A cysteine near the start of a helix, with other cysteines clustered around it, was the most distinctive residue of this site on a metal-binding protein from Providencia. Most of the surrounding surface was loop.

Target sequence: MKKFMLGGMLLLSFSALSQVESVELYKDVNCGCCQLWGDAIQKAGYNVVVNEVDYNELNQLNDELKVPYDLRSCHIAKYKGKVIVGHVPVSNLASIDSLPDDAIGISVPGMPIGSLGMEQPSGATQPYSVVTFKTNGERY

The binder was a nanobody of 116 residues, starting from this sequence: QLQLVESGGGLVQAGGSLRLSCTASGSAFAMGWFRQGPGKEREFVALIVWSDGGTWYADSVKGRFTISRDNAKNTLYLQMNSLKSEDTAVYYCAAFRFGQPIFDVWGKGTRVTVSS

Co-folded model of the target and the binder:
């Protein structure tokens, strides 16, 4: 009987489960705005992995990742090989692949009132910029 | 431990002016004023970001109130002009600390009564 000699053609759909690239968040355990930023990113559909560090460790990470002092914030994330500093909007994460190849990362310096994770019930907001930076603190 | 101490409250006639002060015992990222009128919930009045002096005002006080700071004295001010009976409230100084998403340090408040 030869009927299942065709059964060797198993098209395994490699739906290669695309590895969902993680946002690796580094924050102090007591940083509430950092946690709210992470929560907002996760709600937007990102896989967020939280790494709790103290502020000394965060300072060392800023140094290792070559984040210019004036671009630093209360937290750092890594995403798709880029450094994400501070309260960066979801739209900037969504467009991370558009960064120049020589960019180290992007930053929202400090904790601008009204930025992602810093929203106020009053609606208060500060203007802020998303800064793309590269080696030696150069900016675009 | 950051502490906030308000002063300058009192009784003032409608149309008058009053200046509130708030001395901080330490560093803050931003400071502001809230108020609670009789039978009302506490409401936002104004804020200032300490480093750059950026300000934001509730619509009800725009053009009448001015928030400001003195870095050397570590002191926050609220200049209140053209006062109305609706401005009668306990005024609270408040601060953001670094790493906090909202005002997390509060003063005891200072009472302002606007008589007509």
């Amino acid at each position: 009987m030869k009927k299942f000699m065709l059964g060797g053609m198993l098209l395994l759909s490699f739906s290669a489960l695309s590895q969902v690239e993680s946002v690796e968040l580094y924050k102090d355990v007591n940083c509430g705005c950092c946690q709210l930023w992470g929560d907002a990113i996760q709600k937007a559909g990102y896989n967020v992995v939280v790494n709790e560090v103290d502020y000394n460790e965060l300072n060392q990470l800023n140094d290792e990742l070559k984040v210019p002092y004036d671009l630093r914030s209360c937290h750092i994330a890594k995403y798709k090989g880029k450094v994400i500093v501070g309260h960066v909007p979801v739209s900037n994460l969504a467009s991370i692949d558009s960064l120049p190849d020589d960019a180290i990362g992007i930053s929202v310096p400090g904790m601008p009132i009204g930025s992602l994770g810093m929203e106020q019930p009053s609606g208060a907001t500060q203007p802020y910029s998303v800064v793309t930076f590269k080696t030696n603190g150069e900016r675009y | 431990q950051l502490q906030l101490v308000e002063s300058g409250g009192g009784l003032v006639q409608a149309g008058g002016s009053l200046r509130l002060s708030c001395t901080a015992s330490g560093s803050a990222f931003a400071m502001g004023w809230f108020r609670q009128g009789p039978g009302k919930e506490r409401e936002f009045v104004a804020l200032i970001v300490w480093s750059d002096g950026g300000t934001w005002y509730a619509d009800s006080v725009k053009g009448r109130f001015t928030i400001s700071r003195d870095n050397a004295k570590n002191t926050l001010y609220l200049q209140m002009n053209s006062l109305k009976s609706e401005d009668t409230a306990v005024y609270y100084c408040a601060a953001f600390r670094f790493g906090q998403p909202i005002f997390d340090v509060w003063g005891k408040g200072t009472r302002v009564t606007v008589s007509s």

Numbering runs sequentially along each chain, not by an antibody scheme. At the start, binder residues 96 to 101 lay across the target's G32, C33, M111 and their neighbours, with binder F29 alongside. The binder's F44, V49 and W56 met the target loop running from S122 to Q126. Each candidate was compared with the baseline, the best design up to that point. All structures and binding effects here came from computation, not experiment.

## Candidate 1: position 97

Scoring R to I at position 97 suggested far poorer binding. R97 had only grazed target M111, yet with isoleucine the binder could not be placed reliably on the target. So slight a contact does not explain the loss, though arginine may have supported the shape of its own loop.

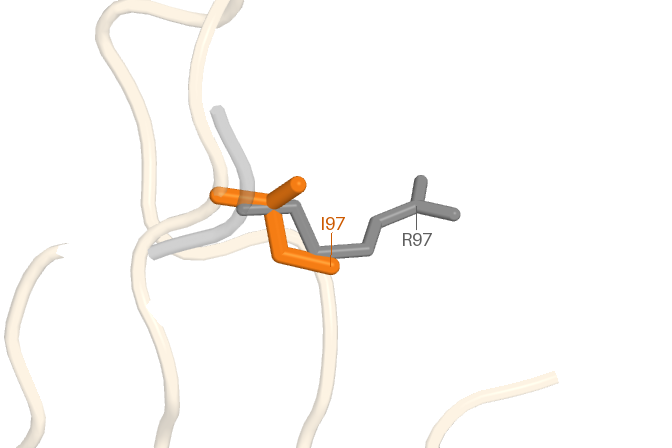
R to I at position 97, laid onto the earlier pose, with the old side chain gray and the new one orange; target residues, blue in the close-ups, are too distant to appear here. Each close-up shows one of several predicted models, with close polar atoms joined by dashes; the text counts only contacts that most of the models share.

## Candidate 2: position 54

In predicted binding, G to S at position 54 was neither a gain nor a loss. Glycine had made no consistent contact, and serine merely brushed target Q126, probably too lightly to matter. The baseline kept G54.

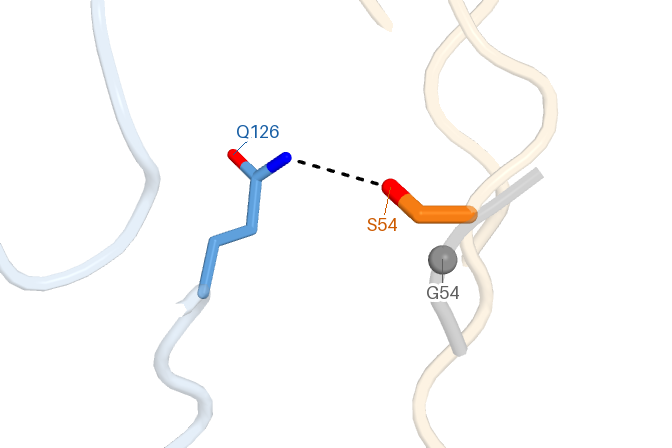
G to S at position 54, with target Q126.

## Candidate 3: position 49

Were the binder to take on V to K at position 49, the expected result would be a large loss of binding. Valine had rested against target Q126, whereas the lysine variant gave no trustworthy complex. A long, charged side chain was probably hard to accommodate where a compact, nonpolar one had sat.

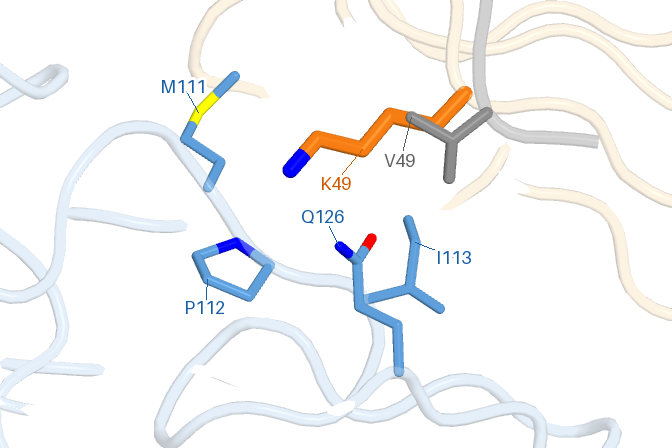
V to K at position 49, with target M111, P112, I113 and Q126.

## Candidate 4: position 99

Carrying G to I at position 99, the binder was predicted to bind far more weakly than the baseline. The glycine backbone had hydrogen-bonded to the backbone of target G32 and C33; with isoleucine, no convincing bound arrangement emerged. Such a close approach of main chains presumably left little room for a branched side chain.

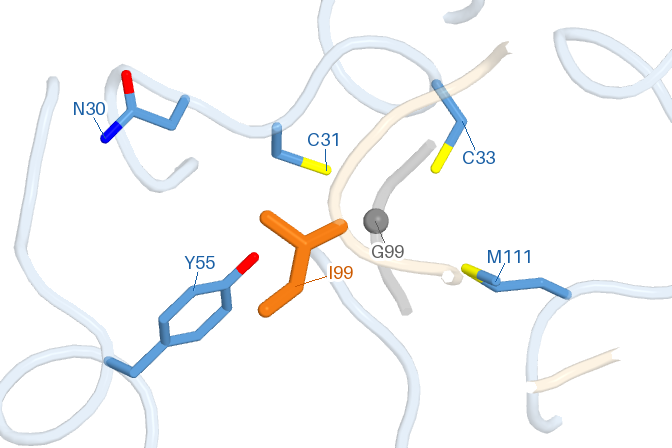
G to I at position 99, laid onto the earlier pose, with target N30, C31, C33, Y55 and M111.

## Candidate 5: position 98

The mutation F to W at position 98 was predicted to leave the binder better able to bind. Phenylalanine had lain against target Y55, C74 and M111, while tryptophan in this model engaged only M111. The broader indole may have suited the polarizable methionine, but the contacts alone do not explain the gain. W98 entered the baseline.

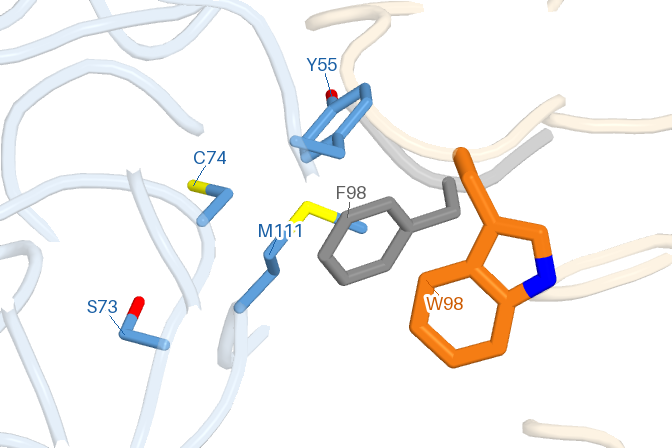
F to W at position 98, with target Y55, S73, C74 and M111.

## Candidate 6: position 47

The calculation for L to F at position 47 pointed to poorer binding. Leucine had scarcely reached target A124. Phenylalanine pressed against target I113, T125 and Q126, and binder F44 picked up A124. The added contacts do not account for a loss; perhaps fitting the ring strained the loop or the binder's own side chains. L47 stayed.

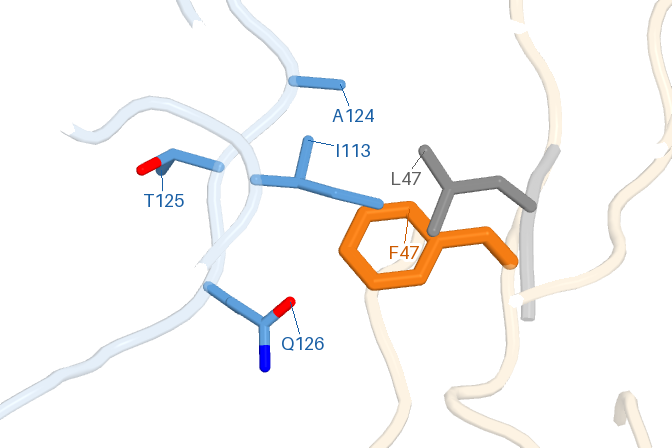
L to F at position 47, with target I113, A124, T125 and Q126.

## Candidate 7: position 102

In computed binding, I to F at position 102 was an improvement over the baseline. Isoleucine had just skimmed target Q120, whereas phenylalanine settled against Q120 and P121. Aromatic faces pair well with proline rings, and the longer reach probably turned a marginal contact into a useful one. F102 was carried forward with W98.

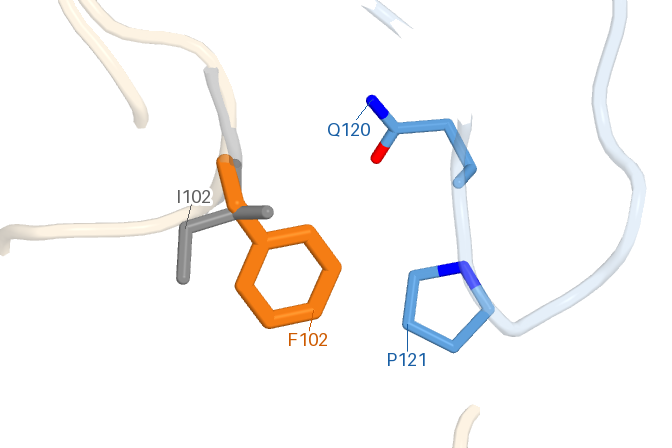
I to F at position 102, with target Q120 and P121.

## Candidate 8: position 56

With W to Y at position 56, the predicted result was a loss of binding. Tryptophan had spread over target S122, G123 and A124, but tyrosine held only A124. Small residues like these leave the backbone exposed, and the larger ring system probably covered it better. The baseline retained W56.

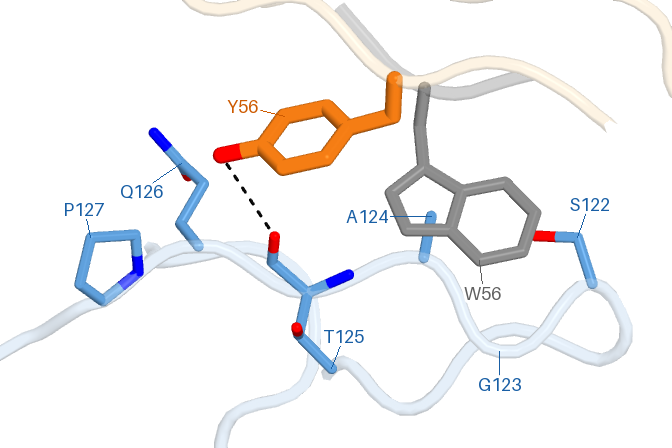
W to Y at position 56, with the target stretch from S122 to P127.

## Candidate 9: position 96

Carrying F to L at position 96, the binder formed a stronger modelled interaction than the baseline. Phenylalanine had by now been leaning on target I113 and M118. Leucine kept only M118, but binder F102 gained a contact with target L36. The smaller side chain may have let the binder's loop seat more comfortably. L96 joined W98 and F102 in the baseline.

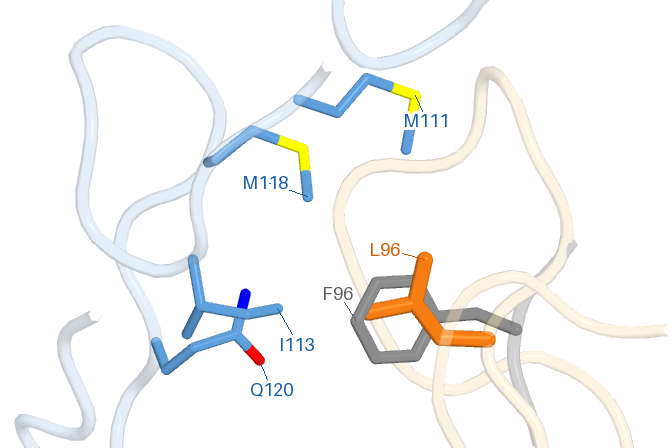
F to L at position 96, with target M111, I113, M118 and Q120.

## Candidate 10: position 52

Scoring D to N at position 52 suggested essentially unchanged binding. Aspartate had made glancing contact with target Q126, and asparagine found no lasting partner. The negative charge seemed to matter little at this edge of the interface, and the mutation was not adopted.

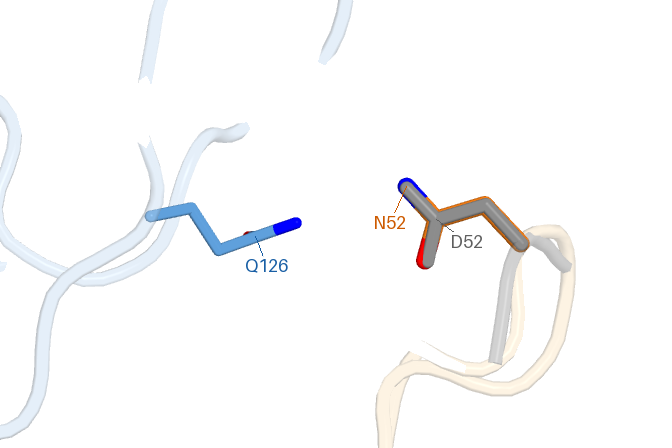
D to N at position 52, with target Q126.

## Candidate 11: position 56

For predicted binding, W to R at position 56 was a step backward. In this baseline, tryptophan had covered target G123, A124 and T125. Arginine lay against T125 and hydrogen-bonded to its backbone but gave up the rest, while binder V49 lost target Q126. As with tyrosine, reduced coverage of the loop was the likely cost, and a hydrogen bond did not appear to repay it.

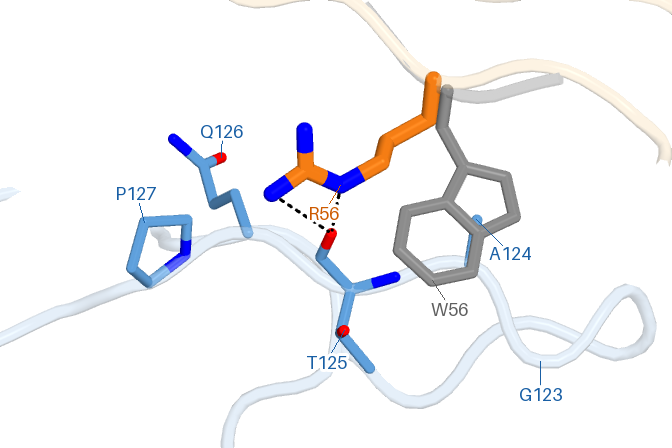
W to R at position 56, with the target stretch from G123 to P127.

## Candidate 12: position 98

Were the binder to adopt W to D at position 98, binding would be expected to weaken. In the current baseline, tryptophan had nestled against target S73, C74, G110 and M111; aspartate hardly reached even M111. A short carboxylate probably could not fill that space, and shedding its water beside uncharged residues would be costly. W98 remained.

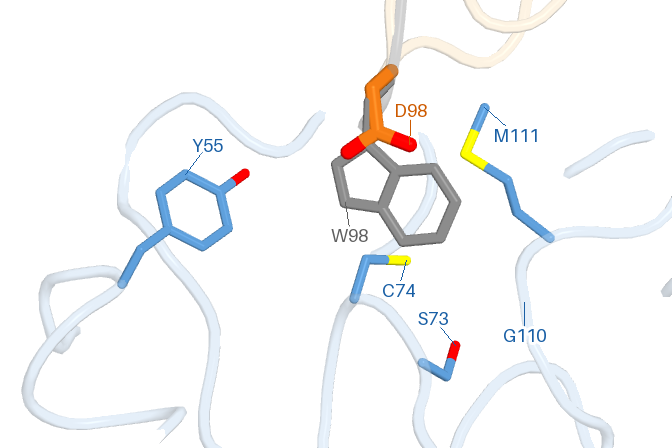
W to D at position 98, with target Y55, S73, C74, G110 and M111.

## Candidate 13: position 100

With Q to L at position 100, the binder's computed interaction was weaker than the baseline's. Glutamine had hydrogen-bonded to the backbone of target N30. Leucine, whose side chain cannot do so, made only faint contacts with target N30, G32, C33, M111 and M118. These seemed a poor exchange for a directed polar bond, and Q100 was kept.

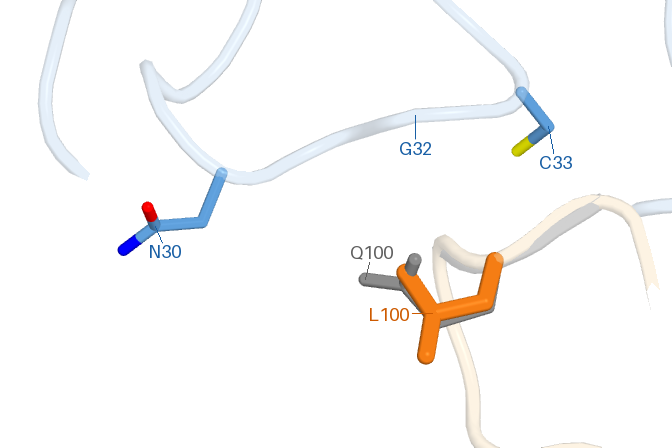
Q to L at position 100, with target N30, G32 and C33.

## Candidate 14: position 99

On the updated baseline, G to I at position 99 was predicted to leave the binder far less able to bind. This time there was a complex to inspect. Isoleucine preserved glycine's backbone hydrogen bonds to target G32 and C33 and added contacts with N30 and C31, but binder W98 lost target S73 and C74. The added bulk appeared to disturb the neighbouring tryptophan.

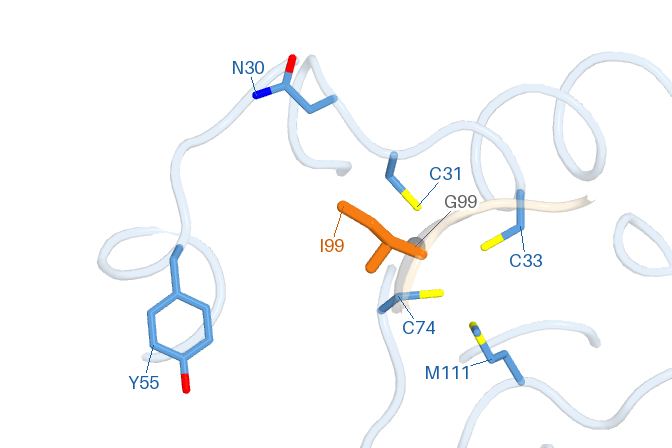
G to I at position 99, with target N30, C31, C33, Y55, C74 and M111.

## Candidate 15: position 29

The calculation for F to H at position 29 indicated about the same binding. Phenylalanine had sat against target M111 and I113. Histidine lost I113 but stayed on M111 and hydrogen-bonded to its backbone, so the polar gain may have offset the nonpolar loss. The baseline kept F29.

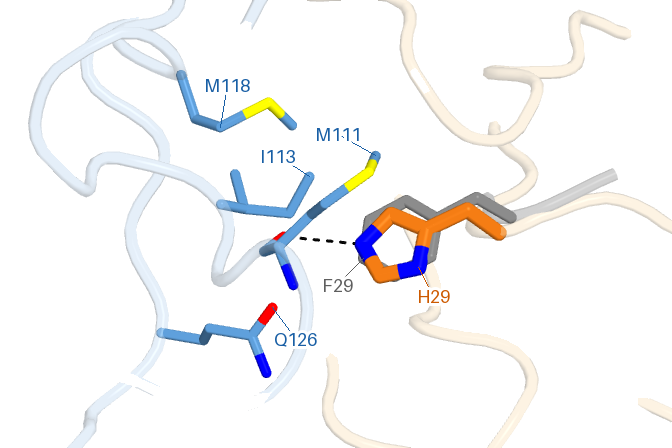
F to H at position 29, with target M111, I113, M118 and Q126.

## Candidate 16: position 99

In modelled binding, G to L at position 99 was a step back from the baseline. The backbone hydrogen bonds to target G32 and C33 survived, and leucine reached C31 and C74, while binder W98 lost target S73, C74 and G110. Crowding of the tryptophan again seemed likely. The contacts do not show why leucine cost less than isoleucine, though its branch point lies farther from the backbone and may have been easier to fit.

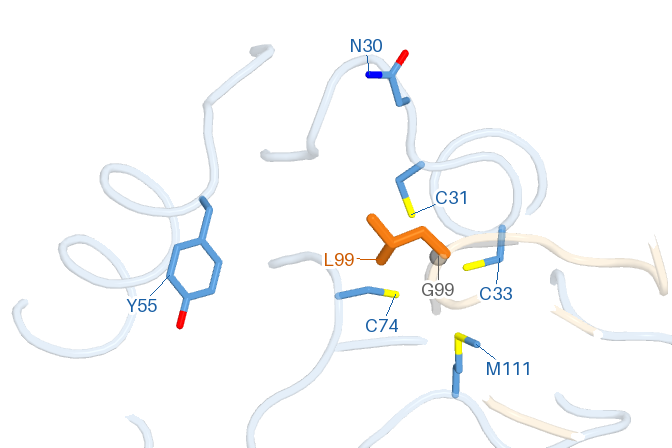
G to L at position 99, with target N30, C31, C33, Y55, C74 and M111.

## The resulting design

The best design combined F to L at position 96, F to W at position 98 and I to F at position 102. It was predicted to bind far better than the start, and its interface was modelled with confidence.

Final sequence: QLQLVESGGGLVQAGGSLRLSCTASGSAFAMGWFRQGPGKEREFVALIVWSDGGTWYADSVKGRFTISRDNAKNTLYLQMNSLKSEDTAVYYCAALRWGQPFFDVWGKGTRVTVSS

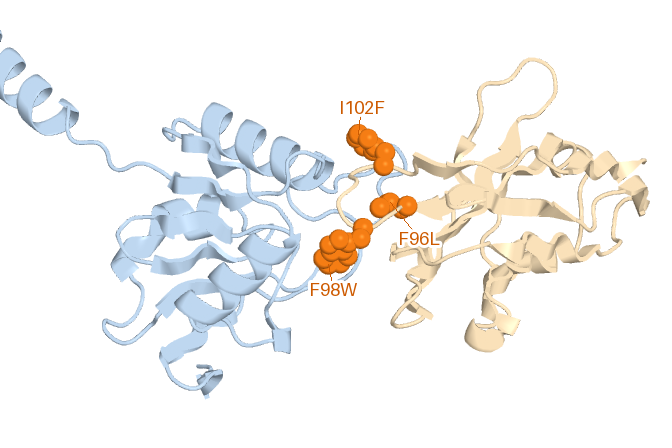
The whole final complex, with the target pale blue, the binder pale orange and the side chains that differ from the start as orange spheres.

## What the target wants from a binder

The predictions favored an interface built around binder positions 96 to 102. Leucine was preferred to phenylalanine at 96, against target M118. Large aromatics suited two other spots: tryptophan at 98, against target S73, C74, G110 and M111, and phenylalanine at 102, against target L36 and P121. Between them, glycine at 99 paired with the backbone of target G32 and C33, and glutamine at 100 bonded to that of N30. Binder P101 met target G32, C33, L36 and Q120, but was never varied.

Along the target loop from S122 to Q126, the models preferred a broad tryptophan at binder position 56 and a compact valine at 49, with the untested F44 beside target S122. Binder position 29 accepted either phenylalanine or histidine against target M111, and the mild changes at 52 and 54 made little difference.

The predictions argued most strongly against isoleucine at 97 or 99 and lysine at 49. They also disfavored leucine at 99 or 100, aspartate at 98, phenylalanine at 47, and tyrosine or arginine at 56. Extra contacts alone were a poor guide: larger rings were favored at 98 and 102, but added bulk was best avoided at 47 and 99.